Student: The target is a PepSY domain-containing protein from Pseudomonadota.

Target sequence: MRKITAFLTASLLTASVAWADQPGADWISKDQAEAALKAAGYTEITKIEADDGHWEGEGTKQDGMKYEFHVDPHSGKITKDEMDH

Starting binder sequence: SDDEMVPIILDLARNSPSFAAANDALRDKAIEIGRKDPTKRRLIVATFLQQPVLRDVAAEILRAA

In silico complex, binder last:
């Protein structure tokens, strides 16, 4: 009774931690996310991190203005691209 | 810059060809560079033709040039 249930619980805890601050196993890499951002007009990326289920961060675009972005972790589609301040 | 983007595009074509083929921003950038610069166009196309999933993109680059 005790032996099998404990292992399943440990597996769920591991998945939760990976989801919080680590990219998922099936995510595109940080480098792939950066490549998509640069192709879309980002000239400098000052911060990019796995958070809240996507790649998110800040950068400068071709207009010299600072933007906040979200990148979809599977397609690399930019789902947020908003000028900051 | 295009000089920075070409190495990135080539690396993705070699190491992540399905991602490079599926991502609209990367594909559109490769086409744009190919329209502007025949030397970069030739390099991108030669690399893309080595990957079956990128052959349609390579053809589009040549048609757009």
């Amino acid at each position: 009774m005790r032996k099998i249930t404990a292992f399943l619980t440990a597996s769920l805890l591991t998945a939760s931690v990976a989801w919080a601050d680590q990219p998922g196993a099936d995510w595109i890499s940080k480098d792939q996310a950066e490549a998509a951002l640069k192709a879309a007009g980002y000239t400098e990326i000052t911060k990019i991190e796995a958070d809240d289920g996507h790649w998110e961060g800040e950068g400068t675009k071709q207009d010299g203005m600072k933007y906040e972005f979200h990148v979809d972790p599977h397609s690399g589609k930019i789902t947020k691209d908003e000028m900051d301040h | 810059s295009d000089d920075e983007m070409v190495p990135i595009i080539l690396d993705l074509a070699r190491n992540s060809p399905s991602f490079a083929a599926a991502n609209d921003a990367l594909r559109d950038k490769a086409i744009e560079i190919g329209r502007k610069d025949p030397t970069k166009r030739r390099l991108i196309v030669a690399t893309f033709l080595q990957q079956p999933v990128l052959r349609d993109v390579a053809a589009e680059i040549l048609r757009a040039a």

Tutor: All the structures and binding outcomes here are computed predictions, and none is a measurement.

Student: The first trial is I8T/L12R/L26E. Binder I8 rests on target A35, binder L12 grazes target Q32 and A35, and binder L26 covers target A35 and A39. What happens?

Tutor: It underperforms the start by a wide margin in silico, and no reliable bound arrangement emerges. Those target alanines form a nonpolar patch on a helix, which probably offers polar or charged side chains little in return for shedding water. The start remains the running best.

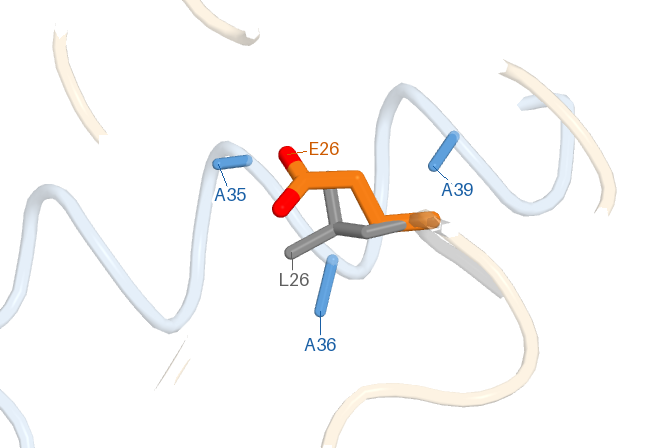
Binder change L26E is overlaid on the earlier pose, with the old side chain gray, the new one orange, and target A35, A36 and A39 blue. Only one of the repeated predictions is pictured each time, with dashes for its possible hydrogen bonds; the text counts only contacts that most of the models share.

Student: What about I8L/L12M, at the same binder positions beside target A35 and Q32?

Tutor: This is predicted to impair binding severely, leaving the binder's placement uncertain. Both replacements are hydrophobic, so side-chain shape may matter as well as greasiness.

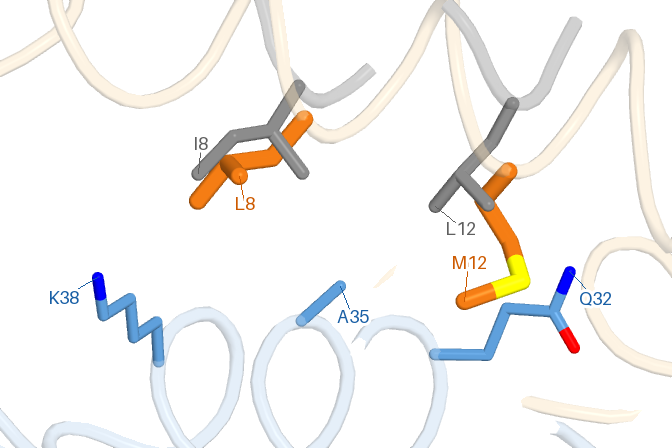
Binder changes I8L/L12M are shown with target Q32, A35 and K38.

Student: L12V/L26N replaces the binder leucines that brush target Q32 and A35 and lie against target A35 and A39, respectively. How does it fare?

Tutor: It falls far short, underperforming the running best in silico with no dependable contacts. Asparagine is polar and likely covers the alanine methyl groups poorly, though the shorter valine could also contribute.

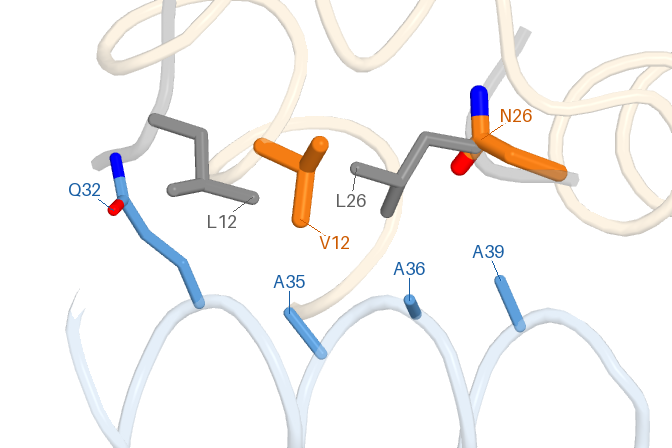
Binder changes L12V/L26N appear with target Q32, A35, A36 and A39.

Student: Next is F19H/N23D. Binder F19 sits against target I28 and Q32, while binder N23 hydrogen-bonds to the target's loop backbone at S75 and G76.

Tutor: The pair is predicted to impair binding greatly, and the complex has no clear geometry. Aspartate lacks asparagine's ability to donate a side-chain hydrogen bond, and histidine is smaller and more polar than phenylalanine. Either could be responsible.

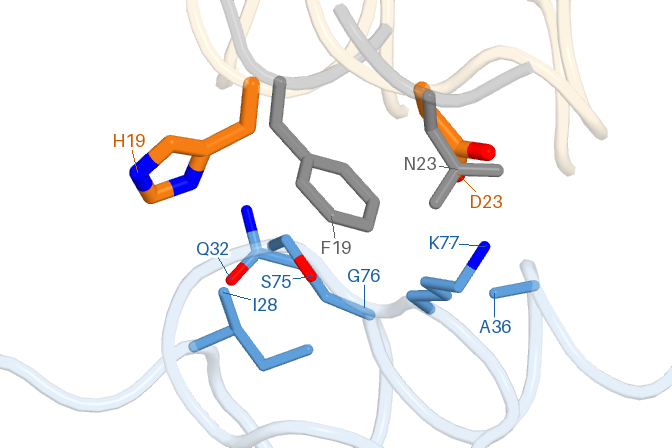
Binder changes F19H/N23D are overlaid on the earlier pose beside target I28, Q32, A36, S75, G76 and K77.

Student: And I8Q/L26F? Both original binder residues touch target A35, and the leucine also reaches target A39.

Tutor: In silico it underperforms heavily, with no trustworthy placement. Glutamine brings an amide to a nonpolar contact, and phenylalanine may be too bulky where the helices meet.

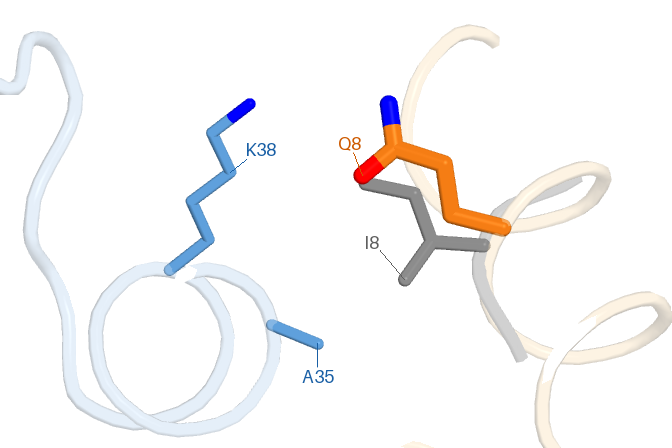
Binder change I8Q is overlaid on the earlier pose near target A35 and K38.

Student: S16E/F19H changes the binder loop serine that hydrogen-bonds to target Q32, plus the ring against target I28 and Q32. What is the outcome?

Tutor: It is predicted to impair binding sharply, and its contacts cannot be assigned. Glutamate may be too long to reproduce serine's hydrogen bond, but F19H could equally explain the loss.

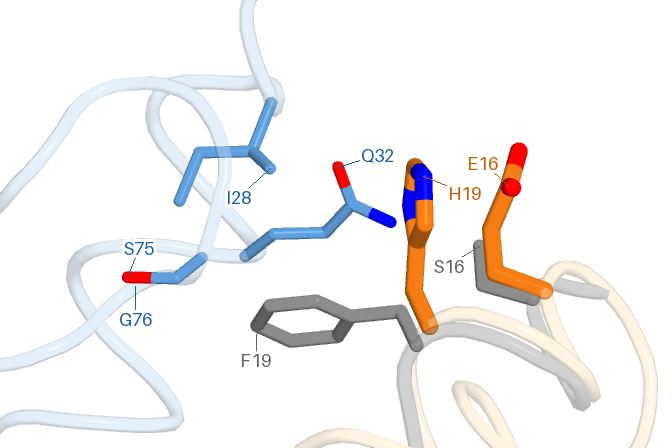
Binder changes S16E/F19H are overlaid on the earlier pose with target I28, Q32, S75 and G76.

Student: How about I8M/F19Q/K29R? Binder I8 meets target A35, binder F19 meets target I28 and Q32, and binder K29 leans on target A39.

Tutor: This variant greatly underperforms in silico and finds no convincing position on the target. Losing the broad aromatic face is a plausible cause, although the changes cannot be judged separately.

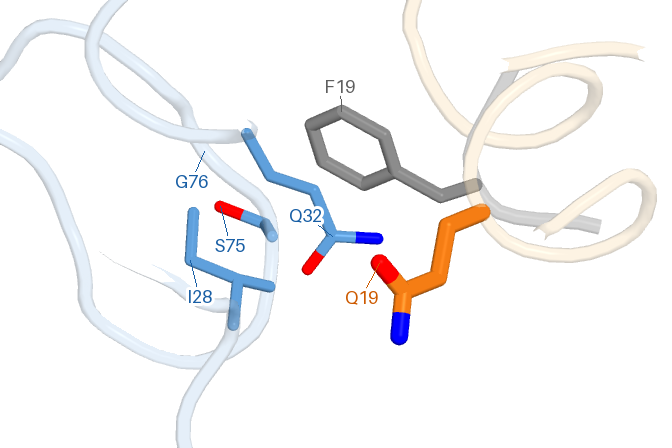
Binder change F19Q is overlaid on the earlier pose beside target I28, Q32, S75 and G76.

Student: M5Y/I8A alters the binder's first helix, where the methionine lies along target K38 and A39 and the isoleucine touches target A35.

Tutor: Together they are predicted to impair binding substantially, with no settled arrangement. Alanine may leave a gap, while a rigid tyrosine may not follow the surface as flexible methionine does.

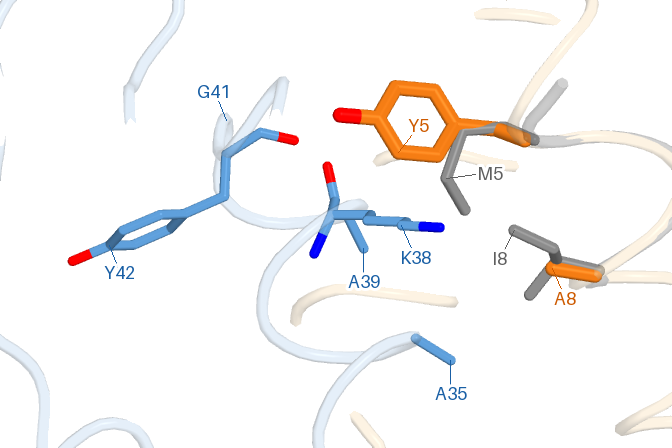
Binder changes M5Y/I8A are overlaid on the earlier pose with target A35, K38, A39, G41 and Y42.

Student: What does F19L/A25K do? Binder F19 contacts target I28 and Q32, and binder A25 is tucked against target A39.

Tutor: It underperforms badly in silico, leaving the interface undefined. Leucine probably fills the ring's space incompletely, and a long, charged lysine may crowd a spot that suits a methyl group.

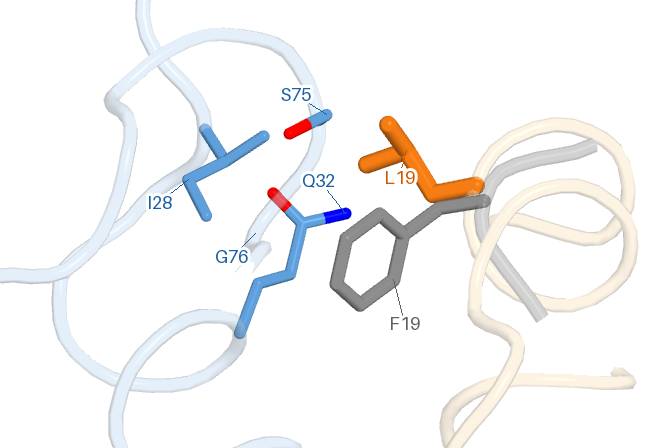
Binder change F19L is overlaid on the earlier pose near target I28, Q32, S75 and G76.

Student: L12A/F19Y changes the binder leucine that skims target Q32 and A35, and the ring on target I28 and Q32. What follows?

Tutor: The combination is predicted to impair binding severely, without a reliable complex. Tyrosine keeps the ring, whereas alanine removes most of a side chain that might support neighboring binder residues. This trial alone cannot tell which matters.

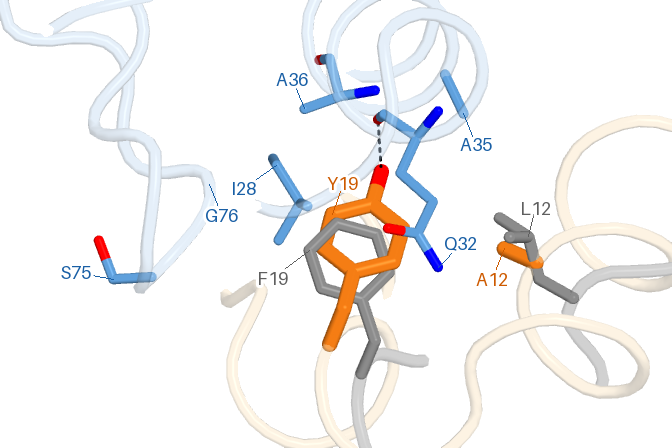
Binder changes L12A/F19Y are shown with target I28, Q32, A35, A36, S75 and G76.

Student: R42D/L43E is in the binder's fourth helix, where neither original residue consistently touches the target. How does it compare?

Tutor: It underperforms by a large margin in silico, and its placement is uncertain. Target contacts do not explain this, though adjacent negative charges might disturb the binder's own structure. The start is still the running best.

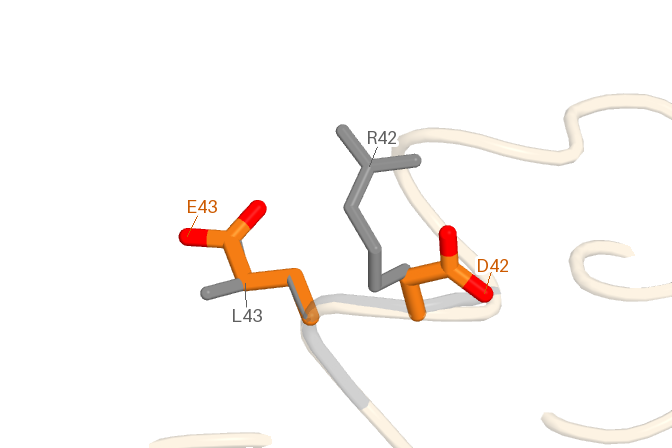
Binder changes R42D/L43E are overlaid on the earlier pose, with no target residue close enough to draw.

Student: And A22G/L43E? Binder A22, in the second helix, also lacks a lasting target contact, like binder L43.

Tutor: This one outperforms the start in silico and becomes the running best, so both changes carry forward. Neither new residue steadily touches the target. Glycine may let the helix end more comfortably just before binder N23, but its effect is not isolated. Since L43E is tolerated here, the previous loss probably involves R42D, alone or in combination.

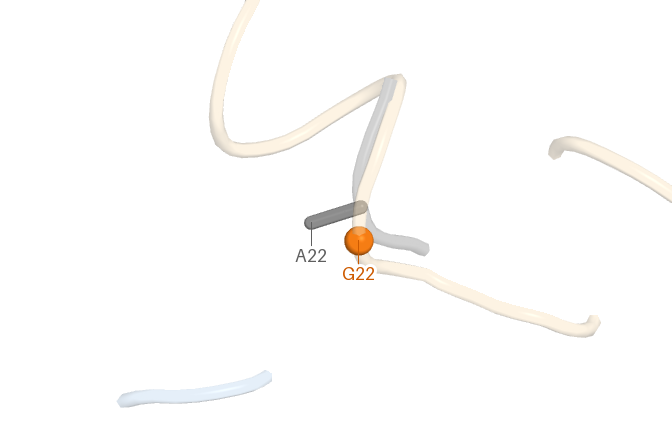
Binder change A22G is shown, with no target residue close enough to draw.

Student: Next comes L12N/F19L. Binder L12 lightly touches target Q32 and A35, and in the running best binder F19 reaches target S75 and G76 as well as I28 and Q32.

Tutor: It is predicted to impair binding greatly and is dropped. No dependable contacts emerge. Leucine may be unable to span the target's helix and loops as the ring does, and asparagine may remove nonpolar support nearby.

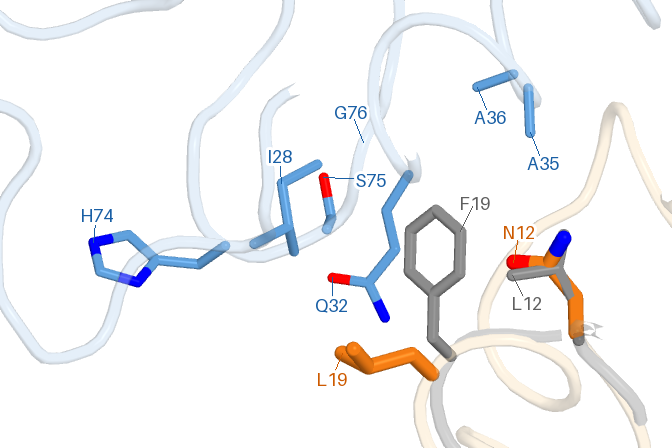
Binder changes L12N/F19L are overlaid on the earlier pose with target I28, Q32, A35, A36, H74, S75 and G76.

Student: What about S18K/A20L, at positions in the binder's second helix that make no regular contact with the target?

Tutor: The pair is predicted to improve binding, and both changes join the running best. Neither new side chain holds a target contact, but binder L26 now also rests on target A36. The changes may act indirectly, adjusting how the binder's helices sit over the alanine patch.

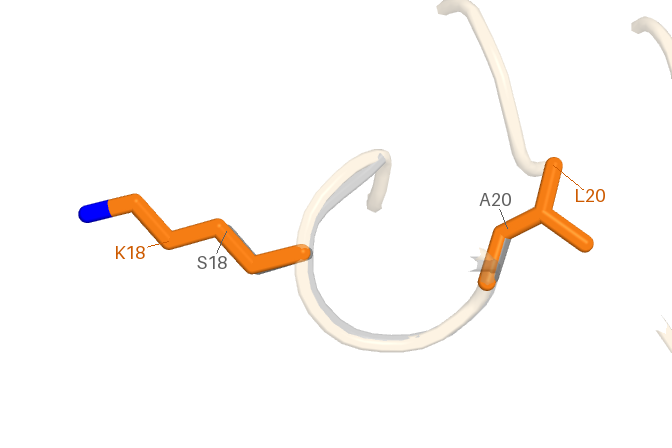
Binder changes S18K/A20L appear, with no target residue near enough to draw.

Student: How does F19M/N23D/A25V fare? Binder F19 touches target I28, Q32, S75 and G76, binder N23 bonds to the backbone of target S75 and G76, and binder A25 now meets target A39 and A40.

Tutor: It underperforms dramatically in silico, with no credible bound arrangement, so the running best stands. It removes a ring, loses a hydrogen-bond donor and enlarges a small contact residue, any of which could spoil the fit.

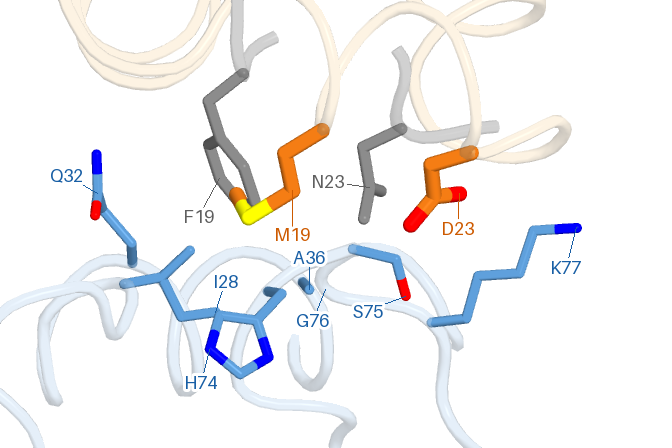
Binder changes F19M/N23D are shown with target I28, Q32, A36, H74, S75, G76 and K77.

Student: F19Y/L49E/R63L changes that same ring on target I28, Q32, S75 and G76, along with binder L49 and R63 in the fourth and fifth helices, which have no persistent target contact. What happens?

Tutor: It outperforms the running best in silico, and all three changes are kept. Binder Y19 retains the ring's contacts and adds a hydrogen bond to the backbone of target Q32, while binder A25 loses its contact with target A39. Tyrosine's hydroxyl plausibly adds a polar anchor without sacrificing packing, although the other changes may contribute. This also casts suspicion on L12A in the earlier L12A/F19Y trial, though the surrounding sequence differs.

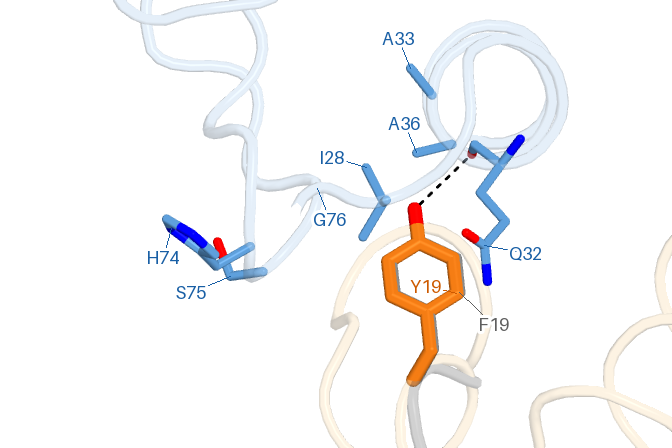
Binder change F19Y appears with target I28, Q32, A33, A36, H74, S75 and G76.

Student: Which design is best overall?

Tutor: The one carrying S18K/F19Y/A20L/A22G/L43E/L49E/R63L. It far outperforms the start in silico, and its interface is predicted with confidence.

Final binder sequence: SDDEMVPIILDLARNSPKYLAGNDALRDKAIEIGRKDPTKRREIVATFEQQPVLRDVAAEILLAA

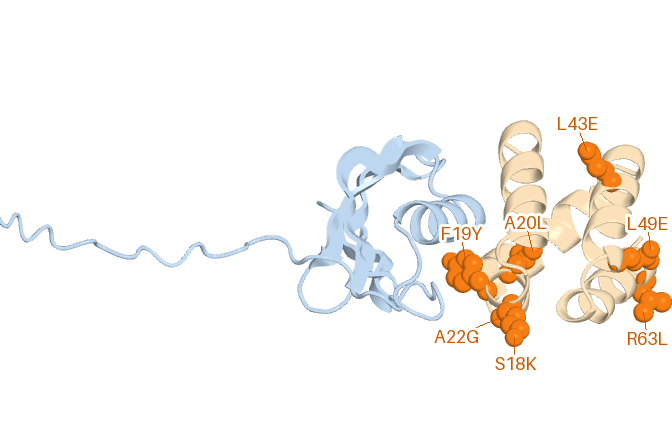
The whole final complex shows the target in pale blue and the binder in pale orange, with side chains that differ from the start as orange spheres.

Student: So what does this target want from a binder?

Tutor: The predictions favor closely fitting nonpolar cover for the target's alanine-rich helix. Binder M5 lies on target K38 and A39, binder I8 on target A35, and binder L26 on target A35, A36 and A39. Binder K29 also rests on target A39, and the acidic binder E4 forms a salt bridge with target K38.

Toward the target's loops, they favor an aromatic ring at binder position 19, with tyrosine offering both packing and a hydrogen bond. Small, neutral polar residues flank it: binder S16 bonds to target Q32, and binder N23 to the backbone of target S75 and G76. Positions outside the interface deserve attention too, since every predicted gain includes changes there.

Because the changes come in groups, the warnings about single positions are inferences. Still, the predictions disfavor designs that replace binder I8, L12 or L26, even with other hydrophobic residues, or that put histidine or a nonaromatic residue at position 19. They also disfavor those that enlarge binder A25 or place an acidic side chain at binder position 16, 23 or 42.